Interviewer: The target is a resolvase/invertase-type recombinase catalytic domain from Nocardia: MIYGYARAAHPWDLTVEVVSLRRSGCDHVFHDAYTEDDPREDWAQLIERVQPGDTIRFVEFDRVARDTDEAVFILDGLTELGVQTEFLVHRH

The starting binder is an antibody Fv: VH: EVQLVESGGGLVQPGGSLRLSCAASGFISSKYRIHWVRQAPGKGLEWVASILAIIGTISYADSVKGRFTISADTSKNTAYLQMNSLRAEDTAVYYCARQDVVQKPGSLDYWGQGTLVTVSS VL: DIQMTQSPSSLSASVGDRVTITCRASQSIRSYLAWYQQKPGKAPKLLIYSASRLESGVPSRFSGSRSGTDFTLTISSLQPEDFATYYCQQGALPGLSRPTFGQGTKVEIK

Computed backbone of the complex, before any changes:
């Protein structure tokens, strides 16, 4: 399975990211809006679903987490689970 | 509700064997790294072993390598610690704990109540 | 293995005091450090993960910080329920190291 994950502060930008990820060939796209609490409900569902050999695709690195160190920890953890990560920005 | 329940502790003679169980509920344990951590009476915490069952990666402390074996039965949502060639210094409360390797890397967010292992002649 | 040197081994403080506990790692662990509270006869409880992230349900008087290989747990205003032993734990770099704990710090009220 190839999953997409989109995250943006504005609904318009979020829609653009979802469409971009679907066009890239994602089987399903999860998405969260930035909020003050930022509960990341779709992210939690995505992490629950992924299996070894699946891929998570993002538009770019900062969609993983707001903080760079946190993003690196998440990517390291996904690697430990055998889940691959891809970034649309880095495909070109 | 996330829970971990250890069982299988008891009194055993040096050189003996014991198998501990860590029964998980409220989460799929094979997607989390399950750790065994022990605490000798009046002492600090000592990490013993871990397993991430979904990938099959296992790690042991040097003090237990070759004597202890960690395993998991995913159909029972349970991890095990087989302890062989037990020594007096293995006397401790044994905790199991989980690690969310994605969202809380390097940390143990839920712990069981512990089970006491006493190795004494 | 990576050694965690925790200090002090014990301290006494009054309710309302600011309490600081430190851990030093023997080599870089980035921010893979956790802090735990343990009360007598109970399992440890996670307070701080990733060096500075507060676990859900933990009071905001607890905080963590990092400077290089030096890590600090701070209780901004000590409460009666904060009597416990505190442990740091390095979280194992993926594929490189095994988890290790500091020796613990016992916090007592004056």
């Amino acid at each position: 399975m190839i999953y997409g994950y989109a995250r943006a502060a504005h609904p318009w930008d979020l829609t653009v990211e979802v469409v971009s990820l679907r066009r890239s060939g994602c089987d399903h796209v999860f998405h969260d809006a930035y909020t003050e609490d930022d509960p990341r409900e779709d992210w939690a569902q995505l992490i629950e679903r992924v299996q070894p050999g699946d891929t998570i695709r993002f538009v770019e690195f900062d969609r993983v987490a707001r903080d760079t160190d946190e993003a690196v920890f998440i990517l390291d953890g996904l690697t430990e689970l055998g889940v691959q990560t891809e970034f649309l920005v880095h495909r070109h | 509700e996330v829970q971990l329940v250890e069982s299988g502790g008891g009194l055993v003679q040096p050189g003996g064997s014991l198998r501990l169980s860590c029964a998980a509920s409220g989460f799929i344990s094979s997607k989390y790294r399950i750790h065994w951590v022990r605490q000798a009476p009046g002492k600090g915490l000592e990490w013993v072993a871990s397993i991430l069952a979904i990938i099959g990666t296992i790690s042991y402390a040097d003090s237990v390598k070759g004597r202890f074996t960690i395993s998991a039965d995913t159909s029972k949502n349970t991890a095990y610690l087989q302890m062989n060639s037990l020594r007096a210094e293995d006397t401790a409360v044994y905790y199991c704990a989980r690690q969310d390797v994605v969202q809380k890397p390097g940390s143990l967010d839920y712990w069981g109540q512990g089970t006491l292992v006493t190795v004494s002649s | 293995d990576i050694q965690m040197t925790q200090s002090p081994s014990s301290l006494s403080a009054s309710v309302g005091d600011r309490v600081t506990i430190t851990c030093r790692a023997s080599q870089s662990i980035r921010s893979y450090l956790a802090w735990y509270q343990q009360k007598p006869g109970k399992a440890p409880k996670l307070l701080i993960y990733s060096a500075s992230r507060l676990e859900s349900g933990v009071p905001s008087r607890f905080s963590g910080s990092r400077s290089g290989t030096d890590f600090t747990l701070t209780i901004s205003s000590l409460q009666p329920e904060d009597f416990a032993t505190y442990y740091c734990q390095q979280g194992a770099l993926p594929g490189l190291s095994r988890p290790t704990f500091g020796q613990g710090t016992k916090v007592e009220i004056k």

Where do they meet?

Designer: On a mostly helical surface, where hydrophobic Ile47, Phe73 and Leu81 lie among acidic Glu70, Asp76 and Glu80. Target residues have no prefix; H: and L: mark the heavy and light chains, each numbered sequentially. Every structure and binding effect here is predicted, not measured. Each candidate is compared with the working design, the best so far.

Interviewer: How does H:Lys31Tyr + H:Leu52Ile + L:Arg30Lys + L:Tyr32Phe change affinity?

Designer: It probably lowers it sharply, and no reliable pose emerges. The swaps remove the lysine bonding to the backbone of Ile47, Glu48 and Val50, and alter side chains that meet Leu81 and Asp76. None can be blamed alone.

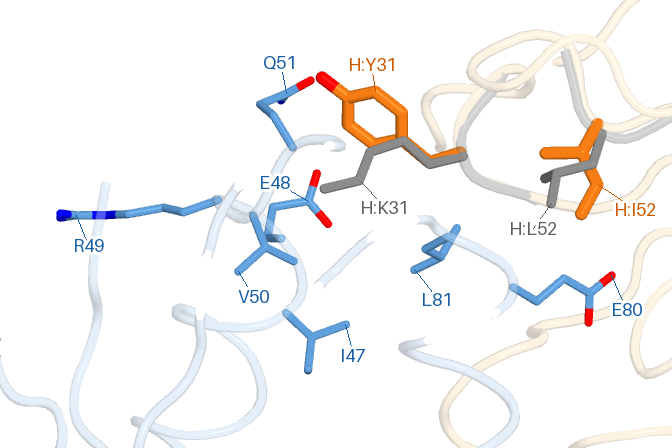
H:Lys31Tyr + H:Leu52Ile overlaid on the earlier pose near Ile47 and Leu81, with old side chains gray, new ones orange and target residues blue. Here and below, any dashes link polar atoms that lie close in one sampled model; a bond that most other predictions lack is treated as absent in the text.

Interviewer: True or false: H:Val101Ser + H:Gln103Leu + L:Ser31Asn + L:Tyr32Met would boost affinity.

Designer: False; predicted affinity plunges, with no dependable pose. Losing the valine against Leu81 and the tyrosine that contacts Phe73 and Asp76 may contribute.

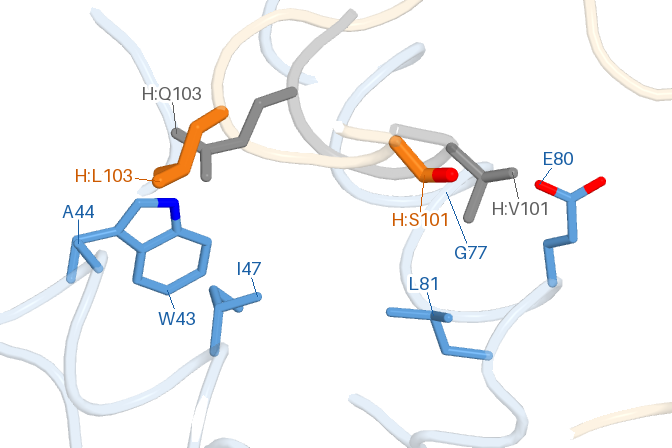
H:Val101Ser + H:Gln103Leu near Trp43 and Leu81.

Interviewer: Is H:Gln103Glu, in CDR-H3, expected to enhance or reduce affinity?

Designer: Neither, so it isn't kept. Glutamine only grazes Trp43, whereas glutamate hydrogen-bonds to it, but H:Val101 loses Gly77, perhaps offsetting the gain.

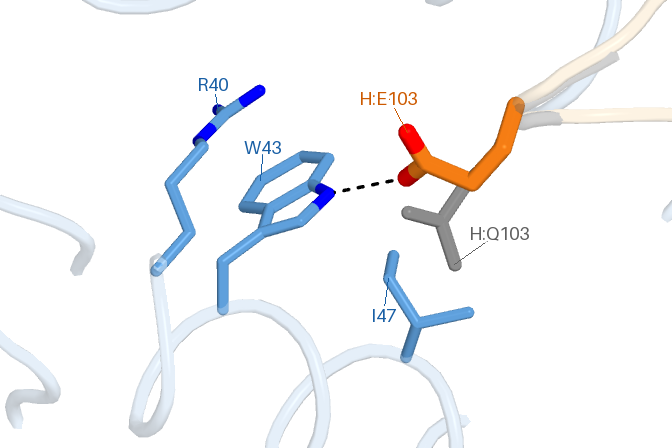
H:Gln103Glu near Trp43 and Ile47.

Interviewer: What does H:Ile55Tyr, in CDR-H2, do to affinity?

Designer: It probably cuts it severely. Isoleucine rests against Pro52 and Leu81; tyrosine yields no trustworthy pose, possibly because its ring is too bulky there.

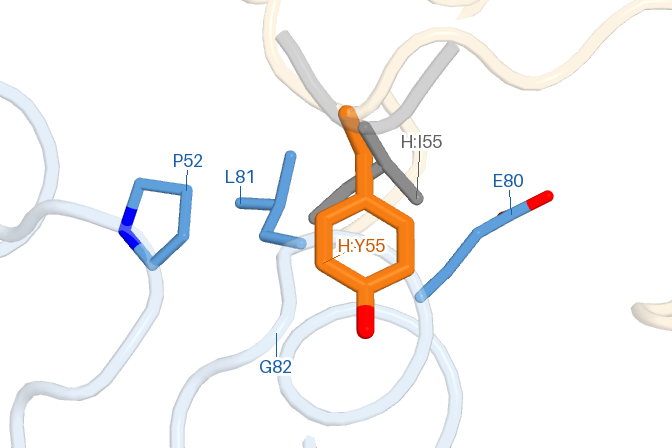
H:Ile55Tyr near Pro52 and Leu81.

Interviewer: True or false: H:Ile54Gly + L:Arg30Lys + L:Ser31Gln + L:Pro94Phe would raise affinity.

Designer: False; a large drop is predicted. Glycine removes the side chain touching Pro52, and the CDR-L1 residues facing Asp76 and Phe73 change. Without a credible pose, the cause stays open.

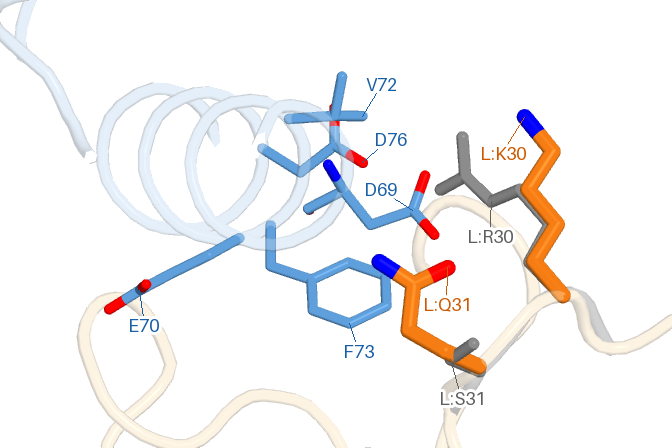
L:Arg30Lys + L:Ser31Gln overlaid on the earlier pose near Phe73 and Asp76.

Interviewer: Should H:Pro105Gly, in CDR-H3, enhance or reduce affinity?

Designer: It is expected to enhance it, and this becomes the working design. Proline presses on Phe73, while glycine scarcely reaches it. Some heavy-chain packing goes, but L:Arg30 gains Val72 and a salt bridge to Asp69. Extra room or flexibility may let CDR-L1 settle against that helix.

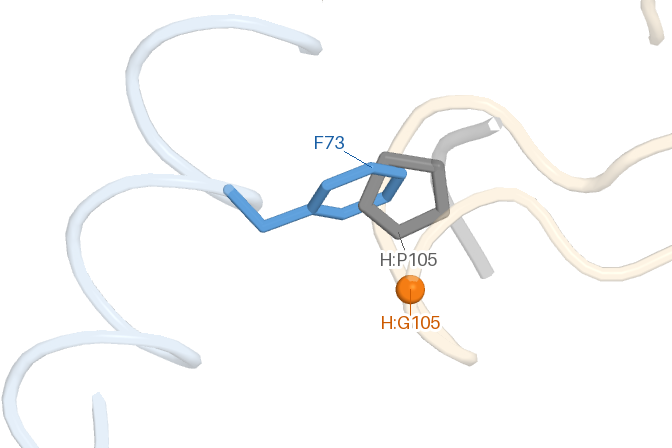
H:Pro105Gly beside Phe73.

Interviewer: How does H:Ile28Val + H:Gly106Tyr + L:Ser31Tyr + L:Arg53Phe affect affinity?

Designer: It probably lowers it greatly. The tyrosines reach Phe73 and Asp67, but L:Ser31's hydrogen bonds to Asp69 disappear, as does the salt bridge from CDR-L2 to Glu70. Those polar contacts may be worth more than the added rings.

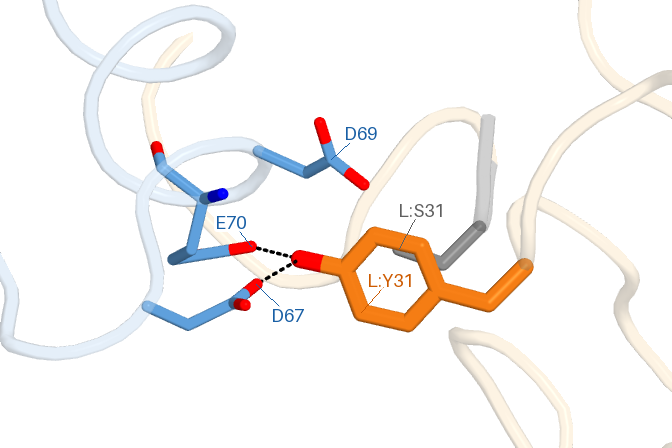
L:Ser31Tyr near Asp67, Asp69 and Glu70.

Interviewer: True or false: H:Gly105Leu would boost affinity.

Designer: False; predicted affinity goes down. Leucine adds packing against Glu70 and Phe73, yet L:Arg30 loses Val72 and L:Ser31 loosens its hold on Asp69. Like proline, it seems to hinder CDR-L1's fit.

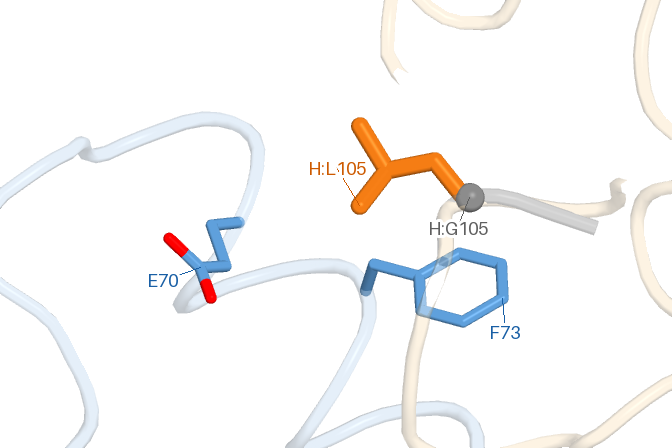
H:Gly105Leu beside Glu70 and Phe73.

Interviewer: Is H:Ile54Gln + H:Gly105Ala + L:Arg30Pro + L:Tyr32Asn expected to be enhancing or reducing?

Designer: Strongly reducing, by prediction. Glutamine adds a hydrogen bond to Leu81's backbone, and alanine changes little at Phe73. Both new CDR-L1 residues, however, lose steady contact with the Asp69 to Phe73 stretch, a plausible cause.

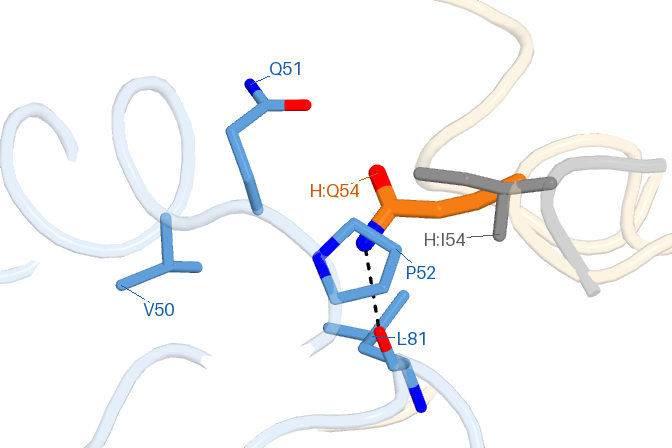
H:Ile54Gln near Pro52 and Leu81.

Interviewer: How does H:Ile28Tyr + L:Arg30Val + L:Arg53Lys + L:Pro94His change affinity?

Designer: It probably falls steeply, and the pose is uncertain. Valine cannot reproduce arginine's salt bridge to Asp69, and lysine may not match arginine at Glu70, though neither effect is isolated.

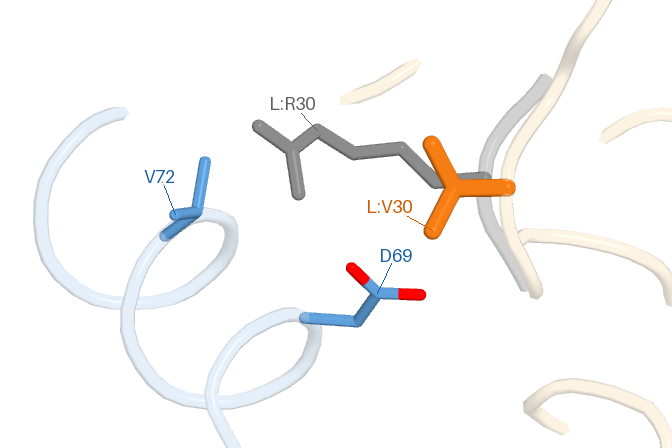
L:Arg30Val overlaid on the earlier pose near Asp69 and Val72.

Interviewer: True or false: H:Ile55Ser + H:Gln103Glu + L:Pro94Arg + L:Leu96Arg would increase affinity.

Designer: True; predicted affinity rises, and all four enter the working design. In CDR-L3, L:Arg94 replaces proline's packing on Glu80 with a salt bridge to Asp76, while L:Arg96 has no steady contact. H:Glu103 hydrogen-bonds to Trp43 despite lying near the like-charged Glu70, and H:Ser55 gives up Pro52 and Leu81. The salt bridge suits this acidic surface, but credit belongs to the set.

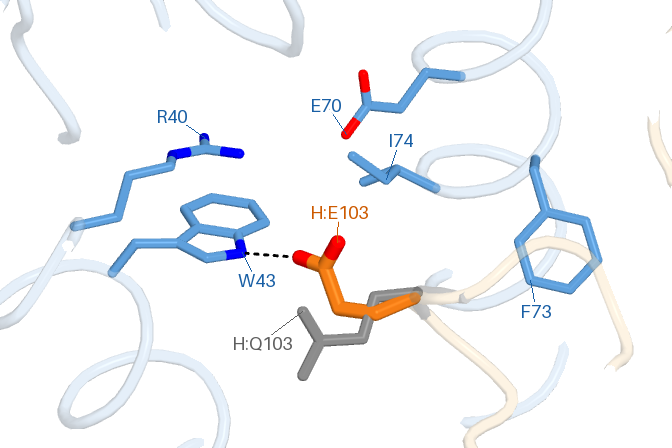
H:Gln103Glu near Trp43 and Glu70.

Interviewer: Is H:Val101Asp, in CDR-H3, expected to help or hurt?

Designer: It is expected to reduce affinity. Valine's contact with Leu81 gives way to a negative charge beside Glu80, so lost packing and repulsion are both likely costs.

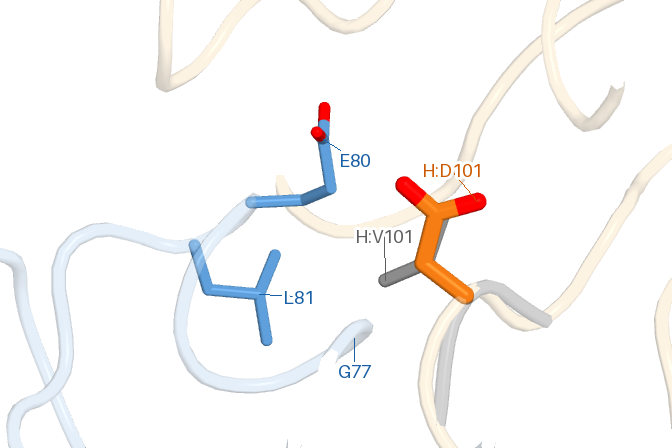
H:Val101Asp near Glu80 and Leu81.

Interviewer: What happens to affinity with H:Leu52Phe + H:Asp100Asn + L:Arg30Gly + L:Arg94Phe?

Designer: It probably drops a long way. The phenylalanines pick up Leu81 and Val72, but the replaced arginines' salt bridges to Asp69 and Asp76 vanish, as does the bond to Trp43. Hydrophobic contact apparently fails to compensate.

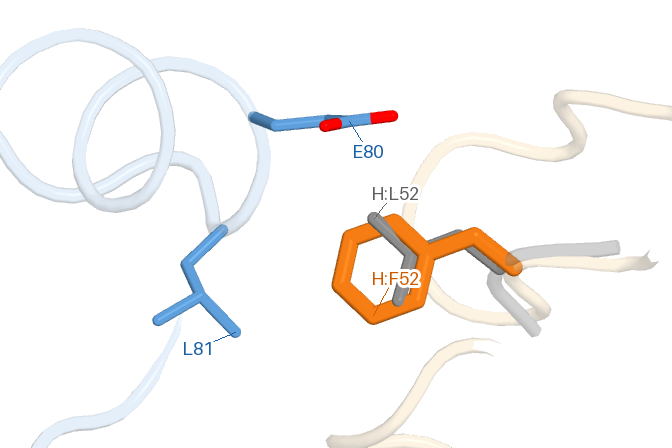
H:Leu52Phe beside Glu80 and Leu81.

Interviewer: True or false: L:Ser97Pro, in CDR-L3, would boost affinity.

Designer: False; predicted affinity stays about level. Neither residue steadily touches the target, and serine stays.

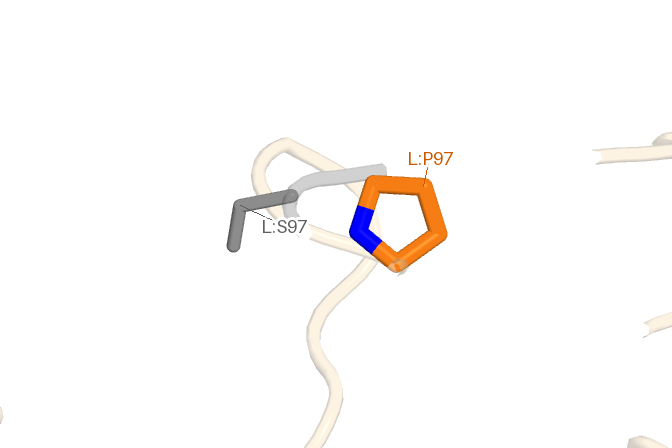
L:Ser97Pro, with no target residue close enough to draw.

Interviewer: Is H:Gly106Glu, in CDR-H3, expected to be enhancing or reducing?

Designer: Expected to be reducing. Glutamate leans on Phe73, which glycine only brushes, and L:Arg94 gains a salt bridge to Glu80. But L:Ser31 loses its hydrogen bonds to Asp69 and L:Arg30 loses Val72, suggesting that bulk here unsettles CDR-L1.

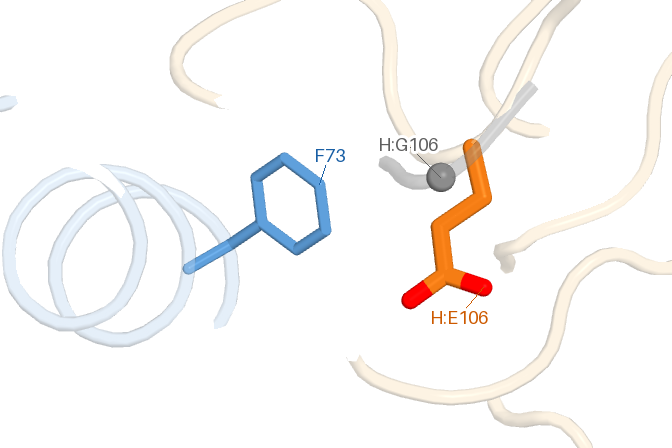
H:Gly106Glu beside Phe73.

Interviewer: How does H:Ser55Phe + H:Gly105Tyr + L:Tyr32His + L:Arg94Trp alter affinity?

Designer: It probably lowers it drastically, leaving no convincing pose. Rings replace two small residues, the tyrosine spanning Asp69 and Phe73 goes, and tryptophan cannot form a salt bridge to Asp76. Any of these could contribute.

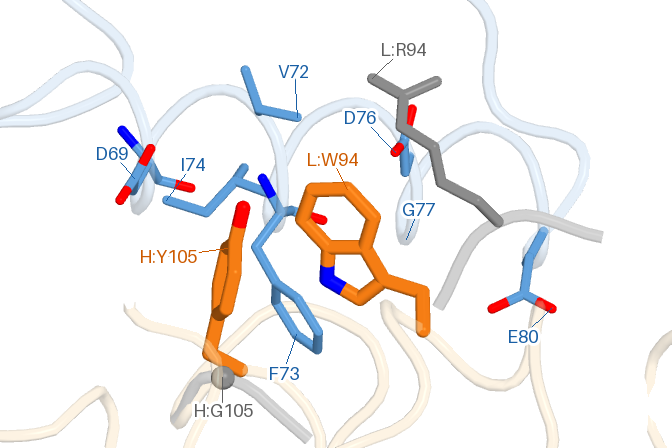
L:Arg94Trp + H:Gly105Tyr overlaid on the earlier pose near Phe73 and Asp76.

Interviewer: True or false: L:Leu93Thr, in CDR-L3, would improve affinity.

Designer: False; predicted affinity hardly moves, and leucine stays. Threonine drops the contact with Phe73, which therefore seems dispensable.

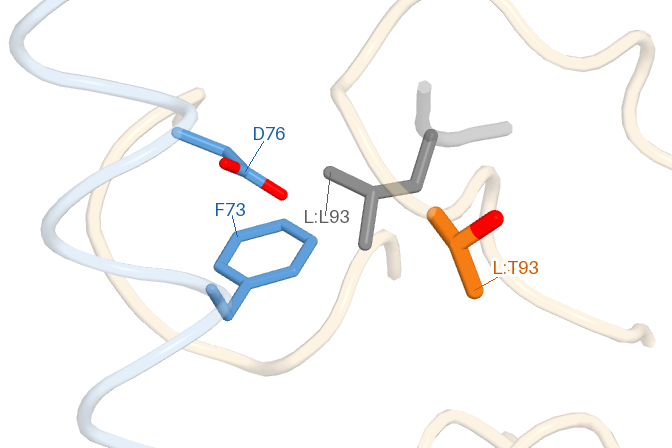
L:Leu93Thr near Phe73 and Asp76.

Interviewer: Is H:Val102Ser + H:Gly105Thr + L:Arg30Tyr + L:Leu93Phe expected to enhance or reduce affinity?

Designer: It is expected to reduce it greatly. Serine keeps Ile47 but loses Ile74, threonine fills the space by Glu70 and Phe73, and tyrosine touches Asp69 without a salt bridge. Phenylalanine makes no steady contact, and the Trp43 bond goes too. Their shares cannot be separated.

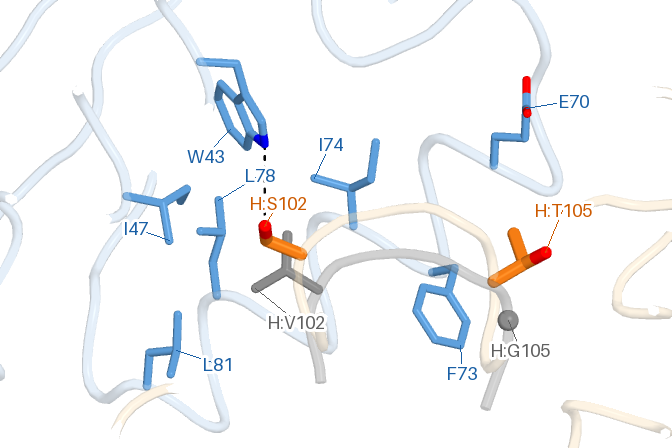
H:Val102Ser + H:Gly105Thr near Ile47, Phe73 and Ile74.

Interviewer: Which design comes out best overall?

Designer: The one carrying H:Ile55Ser + H:Gln103Glu + H:Pro105Gly + L:Pro94Arg + L:Leu96Arg, with a confidently modelled interface and far better predicted binding than the start: VH: EVQLVESGGGLVQPGGSLRLSCAASGFISSKYRIHWVRQAPGKGLEWVASILAISGTISYADSVKGRFTISADTSKNTAYLQMNSLRAEDTAVYYCARQDVVEKGGSLDYWGQGTLVTVSS VL: DIQMTQSPSSLSASVGDRVTITCRASQSIRSYLAWYQQKPGKAPKLLIYSASRLESGVPSRFSGSRSGTDFTLTISSLQPEDFATYYCQQGALRGRSRPTFGQGTKVEIK

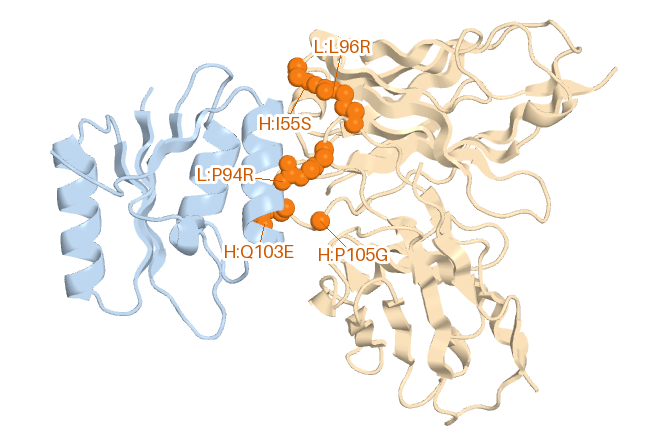
The final complex, with the target pale blue, the binder pale orange and side chains that differ from the start as orange spheres.

Interviewer: What does this target want from a binder?

Designer: The predictions favor positive charge facing its acids: L:Arg30 and framework L:Arg66 at Asp69, L:Arg53 at Asp67 and Glu70, L:Arg94 at Asp76, and H:Arg33 at Glu80. Hydrogen bonds come from L:Ser31 and L:Tyr32 around Asp69 and Phe73, H:Lys31 at the backbone near Ile47, and H:Glu103 at Trp43, though that swap is neutral alone. Compact hydrophobic side chains, H:Val101 and H:Val102, cover Leu81, Ile47 and Ile74, while H:Leu52 and H:Ile54 meet Glu80 and Pro52. Many of these positions change only in groups or not at all, so their individual worth is uncertain.

Single swaps give the firmest guidance. The predictions favor glycine at H:105 and H:106, and disfavor tyrosine at H:55, an acid at H:101, and extra packing on Phe73 that costs CDR-L1 its grip around Asp69.